The binder covers a mixed surface on an SDR family oxidoreductase from Helicobacter: hydrophobic strands near the N-terminus, the loops around them, and a helical patch from later in the chain. A minibinder of 72 residues, it pairs two strands with the target's backbone and lays its first helix against that patch.

Target sequence: MENILFIVGDTKKKEDIKKAIAKAVEKFGKFDVISLNAGIHRCNTILDISDEELDLIIQTNIYGYVNTMRLAIPYMKEEGGSIVINASDQCFVGKSNSFAYGLTKGALGQITKSLSIDLAPKIRVNAVCAGTIRTPMTEKLFQDFANITHNGNTDFYWQSEREKYPLKKIGQPSEVAELIDFLASPKASFITGELYLIDGGLTAGIPH

Starting binder: MSDKDDRKAVFIGNYDMSEKDRQIFLALIKLFLEKGYKVLAFNVDIDELVKLSEVVDPDNPELYEIILEKRR

This is the structural model for those sequences.
Amino acid sequence: MENILFIVGDTKKKEDIKKAIAKAVEKFGKFDVISLNAGIHRCNTILDISDEELDLIIQTNIYGYVNTMRLAIPYMKEEGGSIVINASDQCFVGKSNSFAYGLTKGALGQITKSLSIDLAPKIRVNAVCAGTIRTPMTEKLFQDFANITHNGNTDFYWQSEREKYPLKKIGQPSEVAELIDFLASPKASFITGELYLIDGGLTAGIPH
Amino acid sequence: MSDKDDRKAVFIGNYDMSEKDRQIFLALIKLFLEKGYKVLAFNVDIDELVKLSEVVDPDNPELYEIILEKRR
């Protein structure tokens, strides 16, 4: 594909990121958009997380994002552009078995604010904070449950999950992608430093 | 006035990113390619992205070189 360049490397190694950016600048020139979409999740609580697991998650979800931005921002166009950070609804709420992930996503929320001020007026910086998204893994989980309890009919589990949300639906990956695209575009020219929940209303209030 | 939107995007991911983040990431890359943007995609599952690229020229030699290198 002449419009895409694929590169493989280790986000914890600055040299790999530098080489990737240099190759892309050679092929395409300087950038309008940086989209940061890399977070790992491991289940843990403060009571059971090892030092090694905590270090891994922090190195990946914080240092990986910071180093990538530091290396990529100099190659944004002189007239500027947009950075969109894929954060999480855990910028605003805690979730069980998600201690270190929630810690790092809260940090990305604050980084969004700091970067938006320091990089203005040329570069806008925003985050998307998604709630539950429909994925093959969620579909498999509900199918496994339904095979045990409902003769393979997943409707009970999907209905139960949808009822948690004011909008009575689960988000699709494409719905989040459309928000990211809007924030990356010139149509969002007066938007910077914002953390946008996209969660079907789950965190907006107490349901009746 | 340009006849094309020639925007250029850098997407950075990890192979072990969460399922949620991976599906959002793939959907976003597909959307940008459909709009004709130039894209750097770092640490994408090439097999999943080849599936997404069905809307683009399958004879692109740079895509095939990347796929062959990964599989070696």
């Amino acid at each position: 594909m002449e419009n895409i360049l694929f590169i493989v490397g280790d986000t914890k190694k600055k040299e790999d990121i530098k080489k990737a950016i240099a190759k892309a600048v050679e092929k395409f020139g300087k950038f309008d958009v940086i989209s940061l979409n890399a977070g790992i999740h491991r289940c843990n609580t403060i009571l059971d997380i090892s030092d090694e697991e905590l270090d891994l998650i922090i190195q990946t979800n914080i240092y990986g994002y910071v180093n990538t931005m530091r290396l990529a921002i100099p190659y944004m166009k002189e007239e500027g552009g947009s950075i969109v950070i894929n954060a999480s609804d855990q910028c605003f709420v805690g979730k069980s078995n998600s201690f270190a992930y929630g810690l790092t996503k809260g940090a990305l929320g604050q980084i969004t604010k700091s970067l938006s001020i320091d990089l203005a007026p040329k570069i806008r910086v925003n985050a998307v904070c998604a709630g539950t998204i429909r994925t093959p893994m969620t579909e498999k989980l509900f199918q496994d449950f339904a095979n045990i309890t409902h003769n393979g009919n997943t409707d009970f589990y999907w209905q139960s999950e949808r009822e948690k949300y004011p909008l009575k639906k689960i988000g699709q990956p494409s719905e989040v992608a459309e928000l990211i695209d809007f924030l990356a575009s010139p149509k969002a020219s007066f938007i910077t430093g914002e953390l946008y929940l996209i969660d079907g209303g789950l965190t907006a209030g107490i349901p009746h | 006035m340009s006849d094309k939107d020639d925007r250029k995007a850098v997407f950075i991911g990890n192979y072990d990113m969460s399922e949620k983040d991976r599906q959002i990431f793939l959907a976003l890359i597909k959307l940008f390619l459909e709009k004709g943007y130039k894209v750097l995609a770092f640490n994408v599952d090439i097999d999943e992205l080849v599936k997404l690229s069905e809307v683009v020229d399958p004879d692109n030699p740079e895509l095939y070189e990347i796929i062959l290198e990964k599989r070696r």

The structures and binding effects are all computed, not measured, and may be mistaken. Each step mutates the template, the best binder so far.

The first step combines K8R and N43V. Binder K8 lies against target F28 and F31, while N43 hydrogen-bonds to the backbone of target I7 and G9. For this variant, predicted affinity stays level, and the template is unchanged. Arginine keeps the aromatic contacts and valine maintains the strand pairing, which probably explains the tolerance.

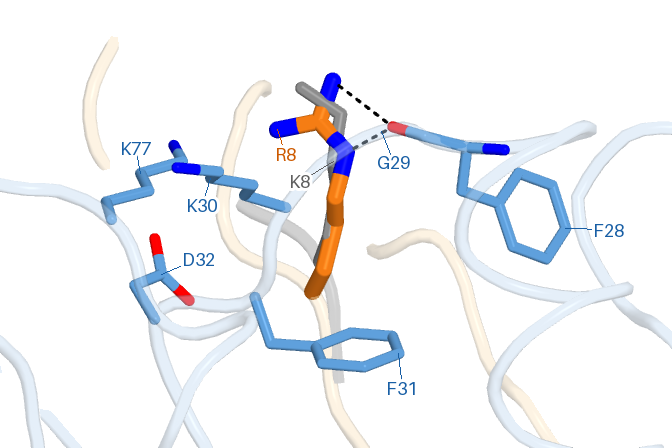
K8R near target F28, F31, D32 and K77, with the old side chain gray, the new one orange and target residues blue. Each close-up shows one of several predicted models, with close polar atoms joined by dashes; the discussion ignores those that don't recur across predictions.

G36H alters a loop glycine that has no lasting contact with the target. Against the template, the mutant is predicted to bind worse. The histidine only grazes target N3, so the contacts offer little explanation; the loop may need glycine's flexibility.

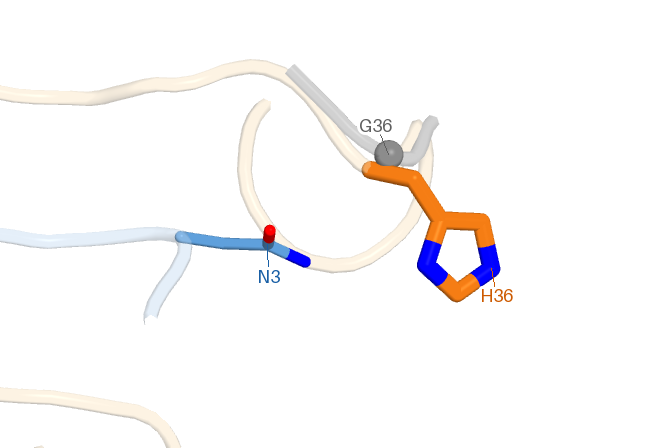
G36H beside target N3.

L40E replaces a leucine of the second strand that rests on target L5, I7, A20 and A24. As a result, predicted affinity is gained, and this variant becomes the template. The binder shifts, with E40 forming a salt bridge to target K27 and backbone hydrogen bonds to target I4 and F6. The charge pair and new strand alignment appear to outweigh the lost hydrophobic packing.

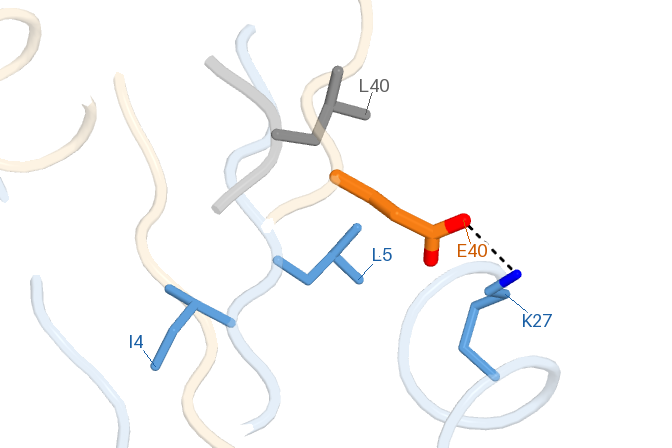
L40E with target I4, L5 and K27, the old binder laid onto the new pose.

I12F enlarges a first-strand residue that touches target T68 and pairs with target S35 and N37. If it is made, binding is likely to be comparable, so the template stands. The ring also reaches target A20, I21 and I34, suggesting room for bulk but little reward.

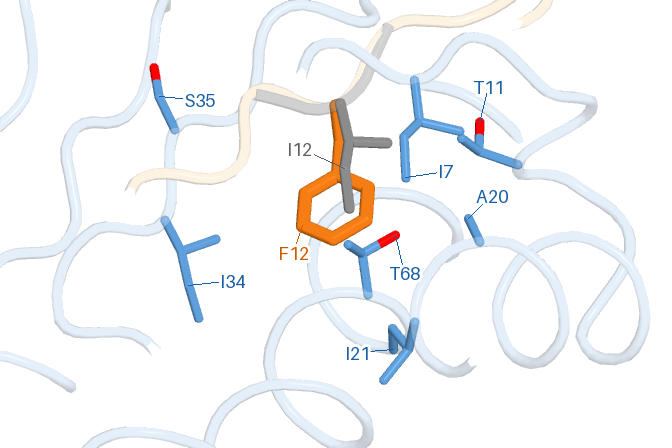
I12F among target A20, I21, I34 and T68.

I29V trims a side chain of the first helix that leans on target F6. The modelled interaction is essentially undisturbed, and the mutation is left behind. Valine still reaches that ring, so the missing methyl group seems dispensable.

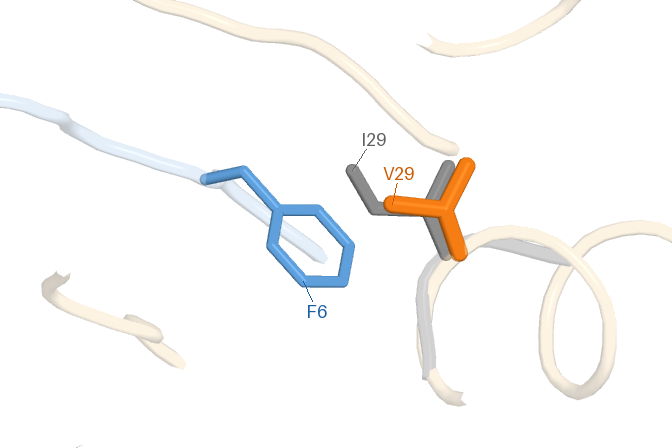
I29V beside target F6.

K8P changes the loop lysine that lies on target F28 and F31, near the like charge of target K77. When it is introduced, the predicted complex is about as tight as before, and the template keeps its lysine. Proline preserves the aromatic packing, and removing the charge brings no evident benefit.

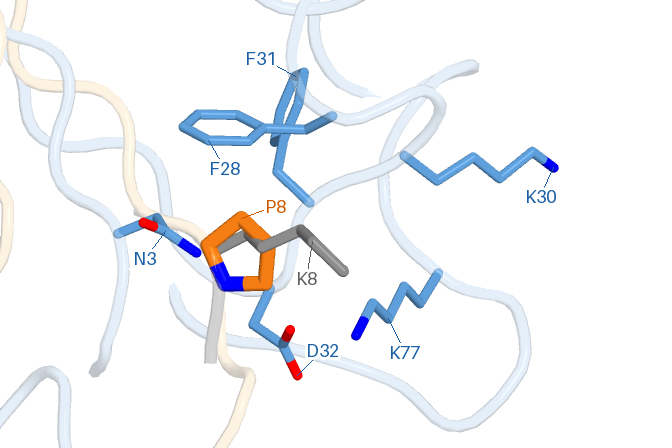
K8P with target F28, F31, D32 and K77.

M1R replaces the binder's first residue, which only brushes target E79. Predicted affinity stays level, and the template holds. Arginine finds no stable partner, consistent with a chain end that contributes little.

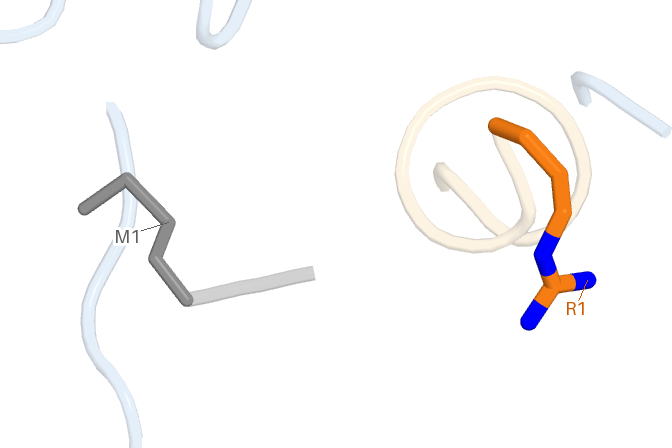
M1R, with the old binder laid onto the new pose and no target residue close enough to draw.

The next step joins I12F, E19D and L68F. Binder I12 touches target T68, E19 rests on target T135 and M137, and L68 has no regular partner. Compared with the template, computed binding is equivalent, and none is kept. F12 again reaches target A20, I21 and I34, D19 hydrogen-bonds to target T135 and M137, and F68 stays unengaged. Added contacts evidently need not improve a design.

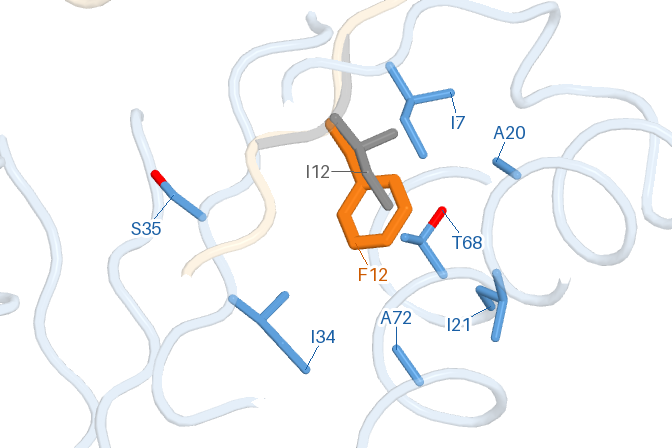
I12F among target A20, I21, I34, T68 and A72.

F25M and F32I remove two rings from the first helix. Binder F25 covers target F6, V8 and N37, and F32 meets target I4, F6 and D181. As a result of the pair, much predicted affinity is lost. Of those partners, methionine retains only target F6 and isoleucine only target I4. Thinner coverage of the hydrophobic strand is the likely cause, though the two effects cannot be separated.

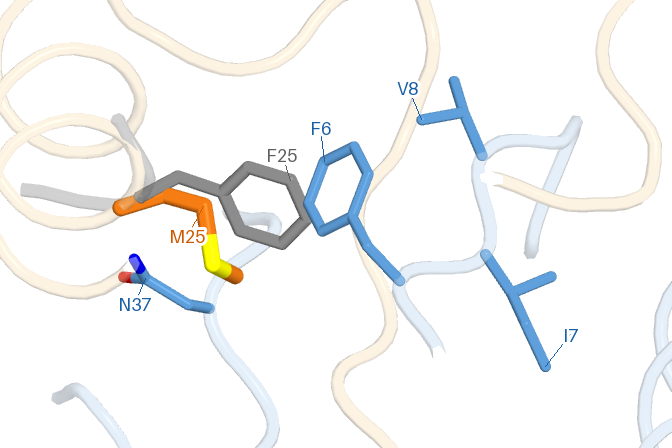
F25M with target F6, I7, V8 and N37.

D6E comes with L28W. The backbone of binder D6 hydrogen-bonds to target K77, while L28 sits among target F6, A177 and I180. If both are made, binding is likely to be far poorer. E6 makes only glancing contacts, and W28 keeps the leucine's partners while adding target N37. The bulky indole may crowd this junction of strand and helix, but the lost hydrogen bond could also matter.

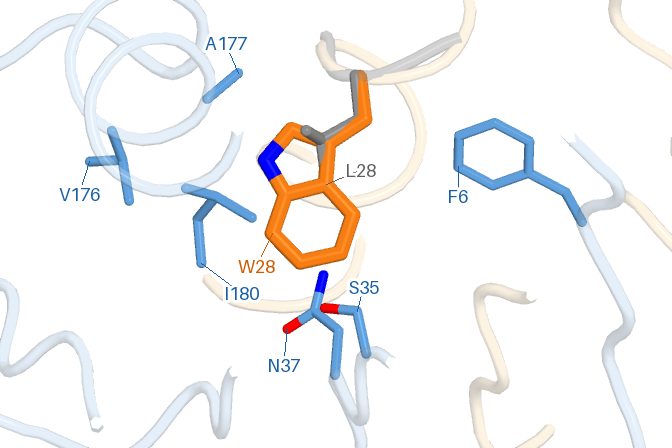
L28W among target F6, N37, A177 and I180.

R7Y, L28Y and Y37R are made together. Binder R7 forms a salt bridge with target E2, L28 lies against target F6, A177 and I180, and Y37 touches target E2 and I4. Due to these mutations, the modelled interaction is undermined. Y7 gives up the salt bridge, both new tyrosines hydrogen-bond to target D181, and R37 retains only target I4. A large, polar ring may suit position 28 poorly, although no single cause is isolated.

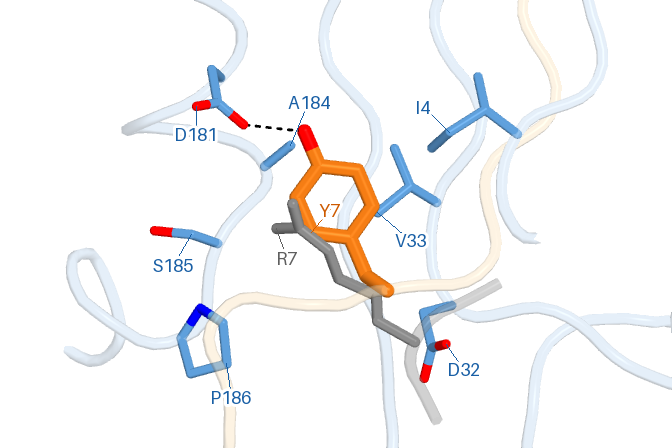
R7Y near target I4, D32, V33, D181 and A184.

Y15F, L28I and K35H follow. Binder Y15 lies along target V8, G9 and D10, L28 occupies its hydrophobic site, and K35 forms a salt bridge with target D181. When all three are introduced, the predicted complex is much weaker. F15 and I28 keep the same partners, whereas H35 loses touch with the target. The broken salt bridge is a plausible cause, though isoleucine's branching may also sit badly in the helix.

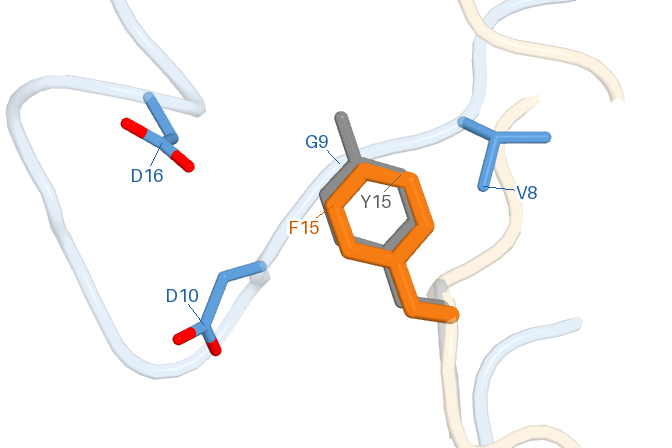
Y15F with target V8, G9, D10 and D16.

K8P returns alongside F42Y. Binder K8 rests on target F28 and F31, and F42, in the second strand, touches target L5, I7 and K23. For this variant, predicted affinity rises, and both mutations enter the template. P8 keeps the aromatic contacts, Y42 stays on target I7 and K23, and binder R7 trades its salt bridge with target E2 for one with target D32. Since K8P alone is neutral, the gain seems to need the tyrosine, perhaps together with proline, though the tyrosine's own contacts do not explain it.

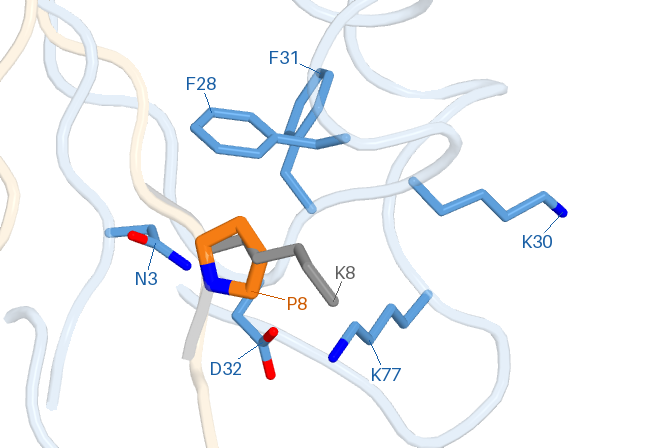
K8P near target N3, F28, F31 and D32.

A9M lengthens a first-strand residue that touches target V33 and pairs with target N3 and L5. Set against the template, the mutant is equivalent in computed binding and is not retained. Methionine has the same partners, suggesting that the backbone does most of the work here.

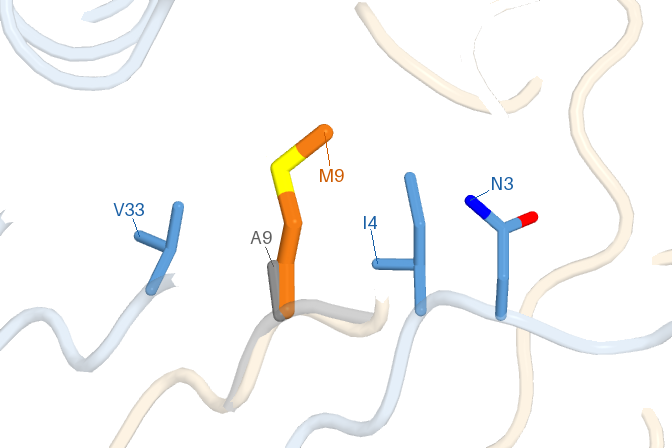
A9M with target N3, I4 and V33.

E19D, now alone, shortens the helix residue lying on target T135 and M137. Predicted affinity is neither gained nor lost, and glutamate stays. Aspartate keeps only target M137, so the other contact appears to count for little.

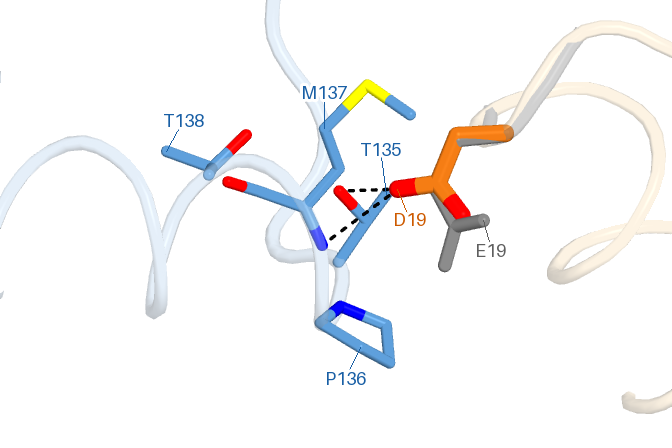
E19D beside target T135, P136 and M137.

A9M is then combined with Y37F and E69F. Binder A9 touches target V33, Y37 meets target M1, E2 and I4, and E69, in the second helix, has no steady partner. With these mutations, binding is likely to be better, and all three are carried forward. M9 and F37 both contact target I4, F69 reaches target V8, and neighbouring binder L68 settles on target F6. Drawing the second helix onto the hydrophobic strand may explain the gain. A9M alone is neutral, and the shares of the other two are unresolved.

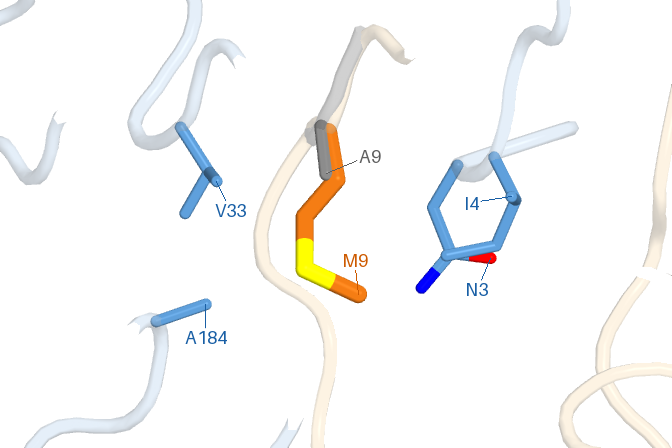
A9M among target N3, I4, V33 and A184.

This variant is the best overall. It carries K8P, A9M, Y37F, L40E, F42Y and E69F, has a confidently modelled interface, and is predicted to bind far better than the starting design.

Final binder: MSDKDDRPMVFIGNYDMSEKDRQIFLALIKLFLEKGFKVEAYNVDIDELVKLSEVVDPDNPELYEIILFKRR

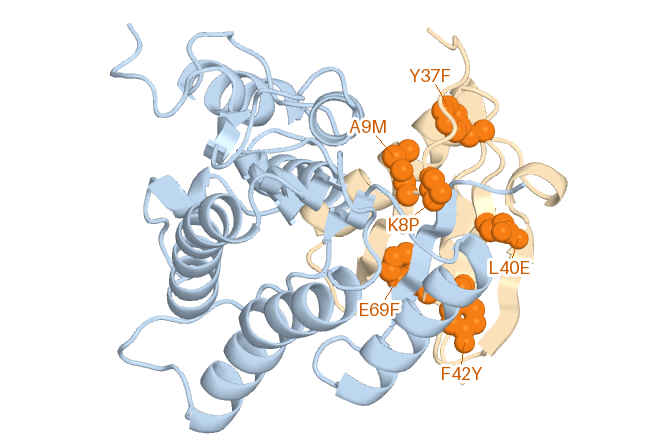
The whole final complex, with the target pale blue, the binder pale orange and side chains that differ from the start as orange spheres.

The predictions favor a binder that encloses the target's strand from I4 to G9, pairing with its backbone on both sides through binder positions 9 to 15 and 38 to 44. Hydrophobic side chains then cover target I4, F6 and V8: phenylalanines at binder positions 25, 32, 37 and 69, and leucines at 28 and 68. Charge pairs flank this core, with binder E40 facing target K27 and binder K35 facing target D181. Binder Y42 is favored in the company of P8.

Binder positions 1, 12, 19 and 29 tolerate the substitutions tried without predicted gain. The predictions argue against histidine in place of binder G36 and against removing the rings at 25 and 32 together. They also discourage replacing binder L28 or K35, with less certainty, because those changes appear only alongside other mutations.